Side-chain replacements in a minibinder against a DUF4440 protein

The target, a DUF4440 domain-containing protein from Acidobacteriota: MPEDRADDSYAIYSTLLKSGPIEWREASRRQWLIGDTTNATPLSTACQAPEAGPLRMNPHQAVEAPPERQTEWAEVLADYDRHCHDVVRLNRQSFRTDLPVHLLNTEDRYRYMRDPNKPPAELAHGAGMHQFTEVFFNANHTLALVEEGMWCGSLCGNWMWVVLQRKQDGWEMLPWVRAAAFS

The starting minibinder, of 66 residues: MSSIERRLARIRRVLESRGYPHFTISVHLRDGDPADAPGVDLDDLDITPDPPAPDGPVFIVNLRRR

Here is the predicted structure of the unmutated complex.
């Protein structure tokens, strides 16, 4: 992770994990399972052409910023255009979460996907397999965009863009996204 | 509870966690993709390093501010 993006990116990833639905924090959960690089899943819609795919998850189309925030948002989209092809290795120690993080390499992902209801012991007790894009920022890091994914088996997936703004005590989600994908 | 009701409840909980209390659903089916790869067994294709696309129908959930 480039140093100038790292602190804010991990703050955002950690916020998304901790603020998920109640199922992600059930008492039986003991770890977060997260892909070891950004864009580690082909289900990510990051970096698709605006006309690509029936899911229409390109952020140029999927996010509608209010008129007064369009200049800031244009900077975020430019950052997305520059970085959306980047694959970045994540650092387990940089997450600020309530449970330990287990980073999944390609083999771990396939072992989990083979039977998510009975994964290998070292991959057990997670809510599902999480995935993130890079976080895309405006110049001042006051506005951010990221795609998150989670998959826990057949008919148990979600993928969506999240927009966040910087606040004194962290990052706050903004309801600018027009669509999300679920299985 | 029906299978549809369980899926809607999960979708609602995820979206509420992200600040979207109101939504509508458009359903997109992905069942045609396997037929587009003639002479290839889908189970054999899933040995690639990247995980496959989502199984089954994918809901596109249209998010509303109100």
């Amino acid at each position: 992770m480039p140093e100038d993006r790292a602190d804010d990116s991990y703050a955002i990833y950690s916020t998304l994990l901790k603020s998920g639905p109640i199922e992600w924090r059930e008492a039986s959960r003991r770890q977060w399972l997260i892909g070891d690089t950004t864009n580690a899943t082909p289900l990510s819609t990051a970096c698709q052409a605006p006309e690509a795919g029936p899911l229409r998850m390109n952020p140029h189309q999927a996010v509608e910023a209010p008129p007064e925030r369009q200049t800031e948002w244009a900077e975020v989209l430019a950052d997305y255009d520059r970085h959306c092809h980047d694959v970045v290795r994540l650092n387990r120690q940089s997450f600020r979460t309530d449970l330990p993080v287990h980073l999944l390499n390609t083999e771990d992902r396939y072992r989990y996907m083979r039977d998510p209801n009975k994964p290998p012991a070292e991959l057990a007790h997670g809510a599902g397999m999480h995935q993130f894009t890079e976080v895309f920022f405006n110049a001042n890091h006051t506005l951010a965009l990221v795609e998150e994914g989670m998959w826990c088996g057949s008919l148990c997936g979600n993928w969506m863009w999240v927009v966040l703004q910087r606040k004194q005590d962290g990052w706050e989600m903004l309801p600018w996204v027009r669509a999300a994908a679920f299985s | 509870m029906s299978s549809i009701e369980r899926r809607l409840a999960r979708i609602r909980r995820v979206l509420e966690s992200r600040g979207y209390p109101h939504f509508t659903i458009s359903v997109h089916l992905r069942d045609g993709d396997p037929a587009d790869a003639p002479g290839v067994d889908l189970d054999d294709l899933d040995i690639t390093p990247d995980p496959p696309a989502p199984d089954g129908p994918v809901f596109i959930v249209n998010l509303r501010r109100r």

The site combines a sheet surface, including target Met160 and Phe182, with neighbouring helices and loops. The binder lays its first helix across it and pairs its second strand with target Arg178 to Phe182. All structures and binding outcomes here are computer predictions, not measurements.

Each mutant is made from, and compared with, the template, meaning the best design so far. Replacements are carried forward only when a mutant becomes the template.

1. The first mutant combines L15A, S17H, P49E and P52E. Binder Leu15 rests on target Met160 and Phe182, Ser17 on target Gly20 and Pro21, and Pro52 on target Met113; Pro49 has no lasting contact. It would seem that the set leaves predicted affinity far lower. No reliable pose emerges. Lost nonpolar packing may contribute, but no single replacement can be blamed.

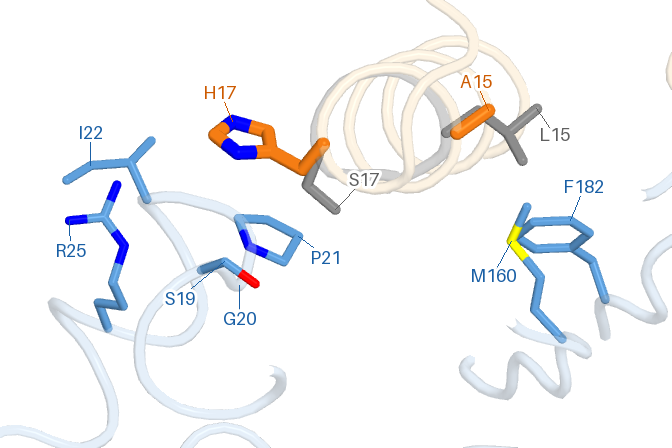
S17H and L15A near target Gly20, Pro21, Met160 and Phe182, with old side chains gray, new ones orange and target residues blue. Only one of the repeated predictions is pictured each time, with dashes for its possible hydrogen bonds; the text counts only contacts that most of the models share.

2. D46R reverses the charge of a binder loop residue with no steady target contact. The mutant is predicted to bind about as strongly as the template. Arg46 finds no partner either, which probably explains the indifference.

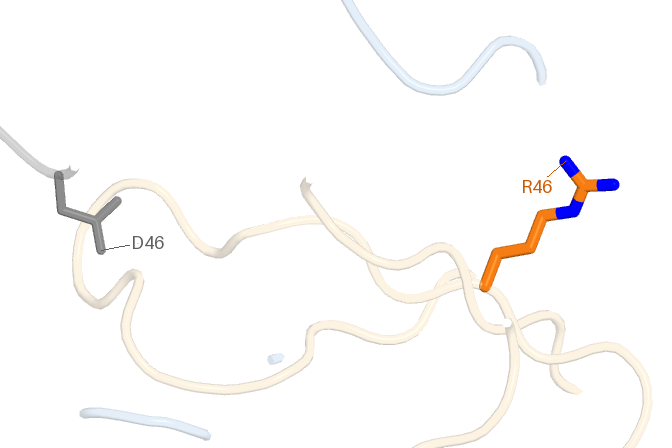
D46R, with the old binder overlaid on the new pose and no target residue close enough to draw.

3. R10Y, R18I, Y20F and P52L come together. Binder Arg10 hydrogen-bonds to the target backbone at Leu155, Gly157 and Ser183, Arg18 forms a salt bridge with target Glu148, Tyr20 bonds to the backbone of target Trp176 and Val177, and Pro52 meets target Met113. Introduced together, they greatly impair predicted binding. The complex cannot be placed with confidence, perhaps because several polar anchors disappear at once.

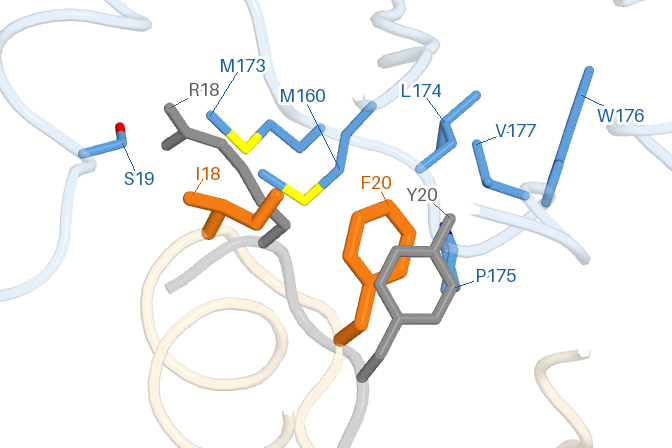
R18I and Y20F near target Ser19, Met160, Trp176 and Val177.

4. N62G removes a side chain in the binder's second strand that only grazes target Arg178. Swap it in and predicted binding stays about level. The pose shifts and Gly62 still brushes that arginine, suggesting that the amide adds little.

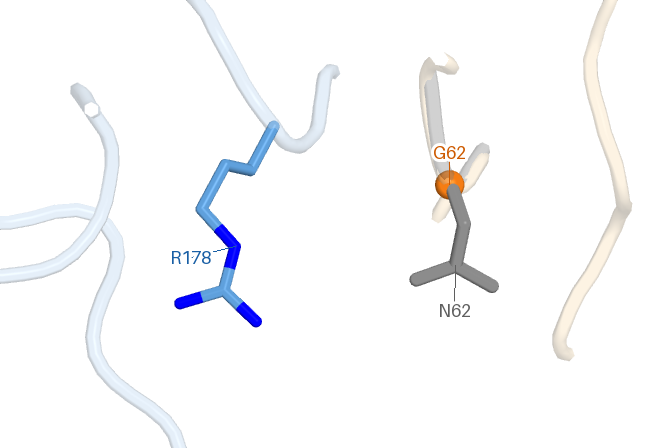
N62G beside target Arg178.

5. This mutant carries R7A, R13F, D50N and L63K. Binder Arg7 touches target Leu155, Arg13 pairs with target Glu23, and Leu63 lies along target Val177 to Ala179; Asp50 has no regular partner. Checked in silico, the set looks like a major downgrade. No dependable pose results. A lost salt bridge and a lysine placed near target Arg178 are both plausible causes.

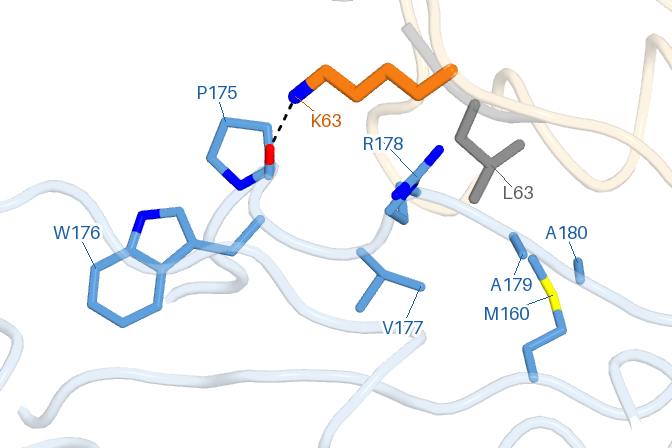
L63K near target Val177, Arg178 and Ala179.

6. V61A trims a binder strand residue that packs against target Phe182 and shares a backbone hydrogen bond with target Ala180. Judged against the template, the mutant's predicted hold is firmer. Ala61 keeps both interactions in a shifted pose, so a smaller side chain may let the strands settle together more comfortably. This mutant becomes the template.

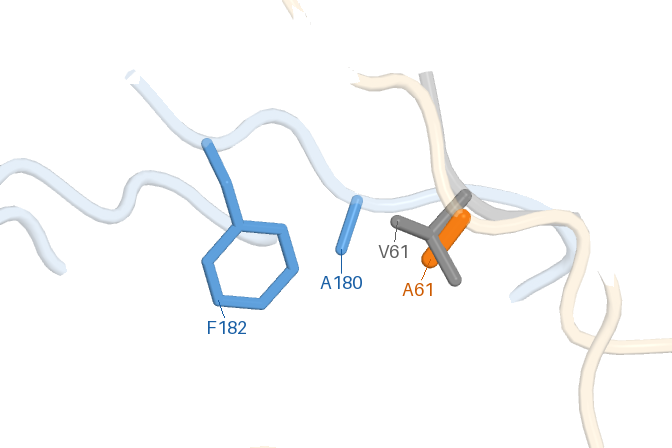
V61A beside target Ala180 and Phe182.

7. R7K, R10I, I11L and L15I all alter the first helix. Binder Arg7 and Arg10 engage target Leu155, while Ile11 and Leu15 cover target Phe182. Predicted affinity appears to end up much lower. The pose moves, Ile10 meets target Glu23 in place of the arginine's backbone bond, and Lys7 supplies only packing. Binder positions 14 and 15 both leave target Phe182. These losses may add up, despite some new contacts elsewhere.

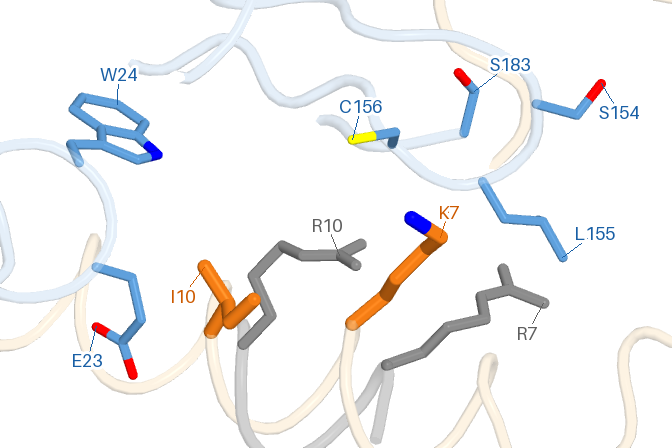
R10I and R7K near target Glu23, Leu155 and Cys156.

8. A61M lengthens binder Ala61, which sits against target Ala180 and Phe182. The mutant is predicted to bind less strongly than the template. Met61 still reaches the phenylalanine, but the pose shifts and the backbone bond to target Ala180 is gone. As the comparison with valine also suggests, room here seems limited.

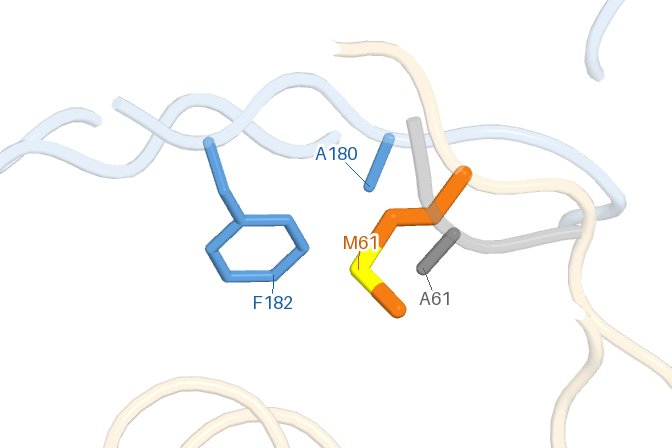
A61M beside target Ala180 and Phe182.

9. R7Y, R10E, R18T and H28N are combined. Binder Arg7 and Arg10 contact target Leu155, Arg18 bonds to target Leu16, Ser19 and Glu148, and His28 touches target Pro54. In this binder, the replacements severely weaken predicted binding. No trustworthy pose is found. Threonine is too short and uncharged to reproduce the Arg18 network, though its share of the loss is unknown.

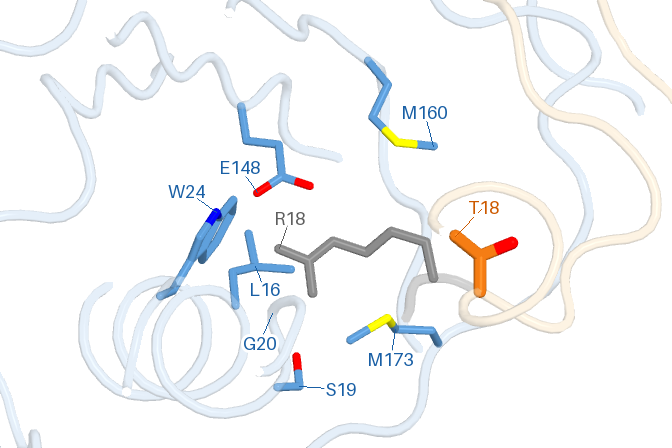
R18T, overlaid on the earlier design's pose, near target Leu16, Ser19 and Glu148.

10. Next come R13F, Y20H, P57Q and L63F. Binder Arg13 pairs with target Glu23, Tyr20 and Leu63 both lean on target Val177, and Pro57 skims target Phe182 and Ser183. Swap these in and the predicted result is a far weaker binder. Its placement is uncertain. Reshaping both residues around target Val177 may spoil the fit, as might losing the salt bridge.

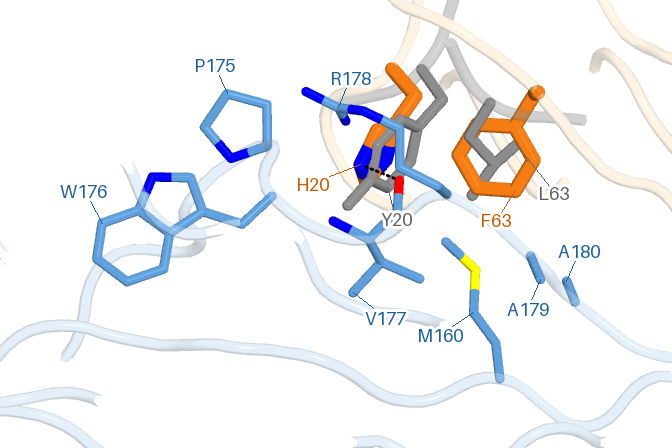
L63F and Y20H near target Pro175, Val177 and Arg178.

11. R10L replaces the binder arginine that bonds to the backbone of target Leu155 and lies against target Cys156. In silico, it looks like an upgrade. The pose shifts and Leu10 packs against target Glu23. Binder Arg7 takes over the former contacts, while Ile4 reaches target Leu155. Arg7 may serve this loop better than Arg10 did, a handover unavailable in mutant 7, which lacks both arginines. This mutant becomes the template.

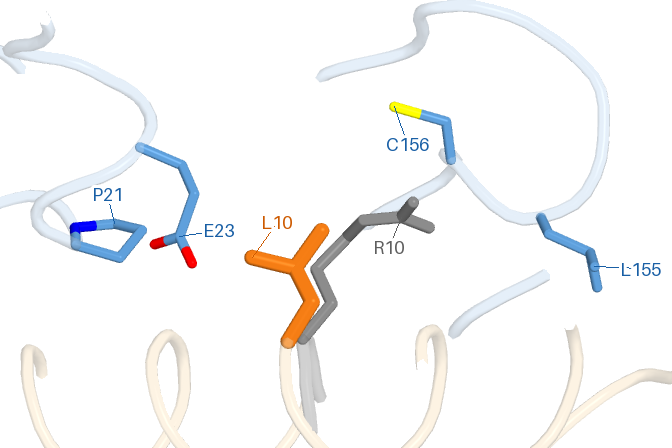
R10L near target Pro21, Glu23, Leu155 and Cys156.

12. Y20T shortens binder Tyr20, which packs against target Met160, Pro175 and Val177 and bonds to the backbone of target Trp176 and Val177. Compared with the template, the predicted hold is much looser. Thr20 keeps no steady contact, and the pose changes. This lone replacement suggests that the tyrosine is an anchor, though it cannot separate the ring's role from the hydroxyl's.

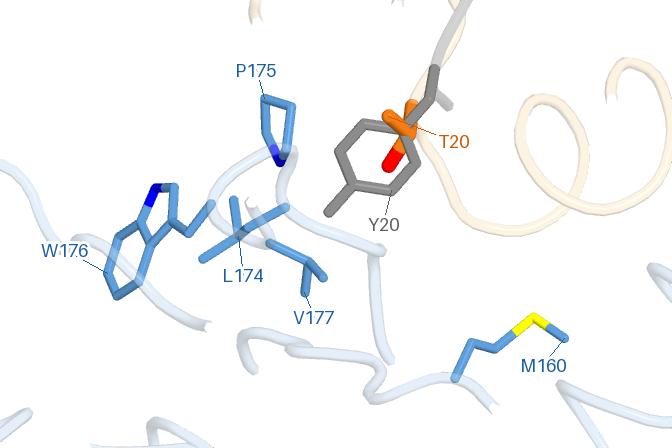
Y20T near target Met160, Pro175, Trp176 and Val177.

13. This mutant joins L15W, Y20F, T48N and L63Y. Binder Leu15 and Tyr20 share target Met160, Thr48 touches target Asn39, and Leu63 follows target Val177 to Ala179. The set would seem to leave predicted affinity far lower. No convincing pose forms. Crowding by larger rings and removal of the Tyr20 hydroxyl are both possible reasons.

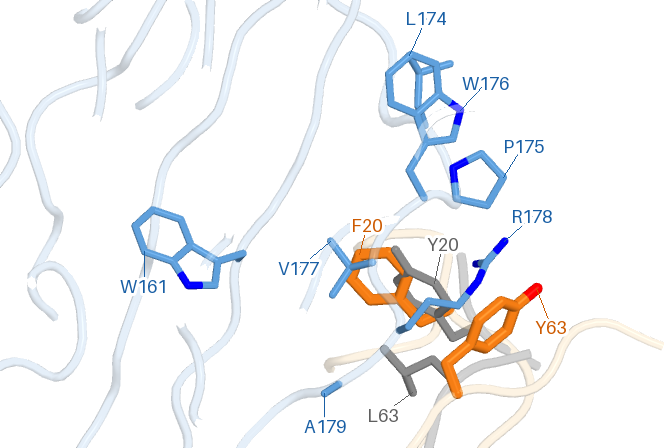
Y20F and L63Y near target Trp176, Val177 and Arg178.

14. S3V, I11V, L15Q and I47T are made together. Binder Ser3 grazes target Leu155, Ile11 and Leu15 contact target Phe182, and Ile47 meets target Val87. The mutant is expected to bind much less strongly than the template. In the altered pose, Val11 retains target Phe182, Gln15 keeps only target Met160, and Val3 and Thr47 have no stable contacts. A polar amide probably suits this greasy patch poorly, but its effect is not isolated.

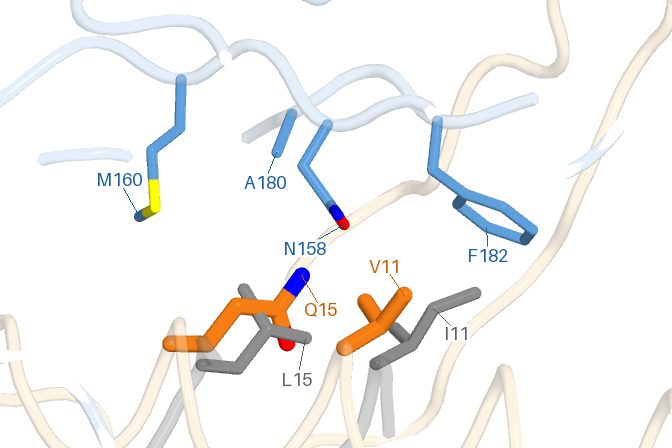
L15Q and I11V near target Met160 and Phe182.

15. A9E, S17A, H28Y and A53L form the next set. Binder Ser17 touches target Gly20 and Pro21, while the others have no persistent contact in this template. Once introduced, they improve predicted binding. Ala17 retains only target Pro21, the other new residues stay clear, and binder Val14 trades target Pro21 for Trp24. These contacts do not clearly explain the gain. The mutant, with all four replacements, becomes the template.

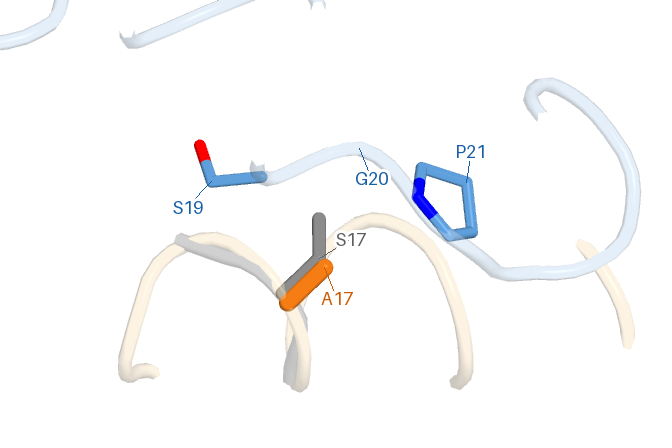
S17A beside target Ser19, Gly20 and Pro21.

16. L10R restores arginine where binder Leu10 rests on target Glu23. Swap it in and the binder is predicted to be weaker. Arg10 bonds again to the backbone of target Leu155, Gly157 and Ser183, but binder Arg7 loses its bond to target Leu155 and Ile4 loses its packing there. The arginines appear to compete for one site, so new hydrogen bonds need not mean a net gain.

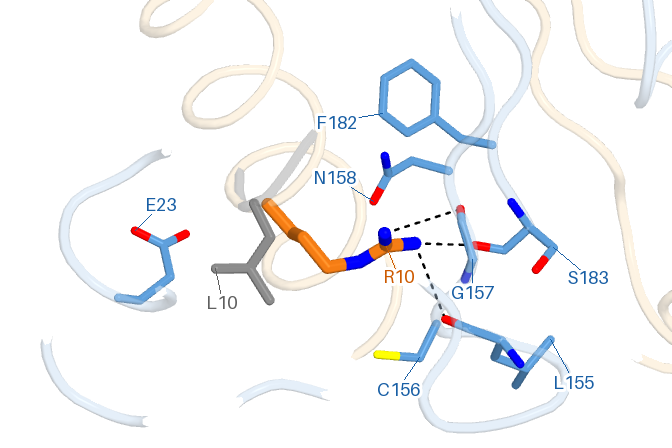
L10R near target Glu23, Leu155, Gly157 and Ser183.

17. S26D adds a charge in the binder's first strand, where Ser26 makes no sustained target contact. Checked in silico, it looks like a wash. Asp26 also stays clear, presumably too distant to matter.

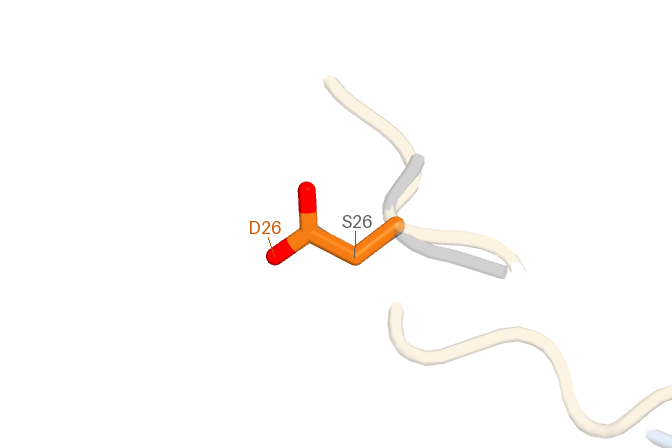
S26D, with no target residue near enough to draw.

The best design is mutant 15, which carries A9E, R10L, S17A, H28Y, A53L and V61A. It has a confidently modelled interface and is predicted to bind far better than the starting design.

Its sequence: MSSIERRLELIRRVLEARGYPHFTISVYLRDGDPADAPGVDLDDLDITPDPPLPDGPVFIANLRRR

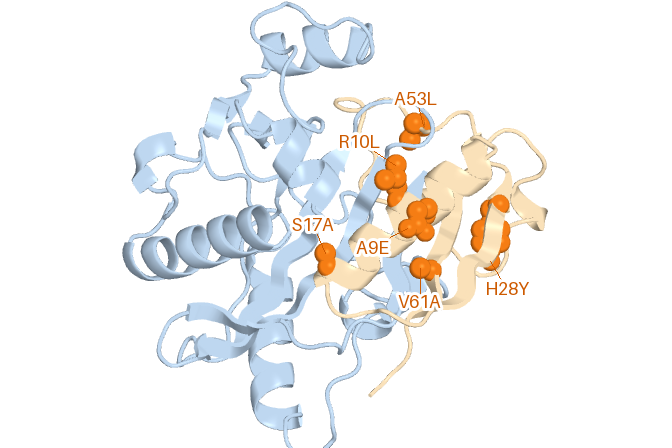
The final complex, with the target pale blue, the binder pale orange and side chains that differ from the start as orange spheres.

Against this target, the predictions favor tyrosine at binder position 20, packing near target Met160 and bonding to the backbone of target Trp176 and Val177. They favor small alanine at 61, with the strand paired to target Ala180. They also favor leucine at 10, which leaves binder Arg7 to engage the backbone around target Leu155.

The best model also covers target Phe182 with nonpolar binder residues Ile11, Val14, Leu15 and Phe59, and lays Leu63 along target Val177. Binder Arg13 and Arg18 pair with target Glu23 and Glu148. These are worth preserving, although none is tested alone. Binder positions 26, 46 and 62 tolerate the replacements tried. The predictions argue against bulk at 61, a short side chain at 20, a competing arginine at 10, and changing several core contacts at once.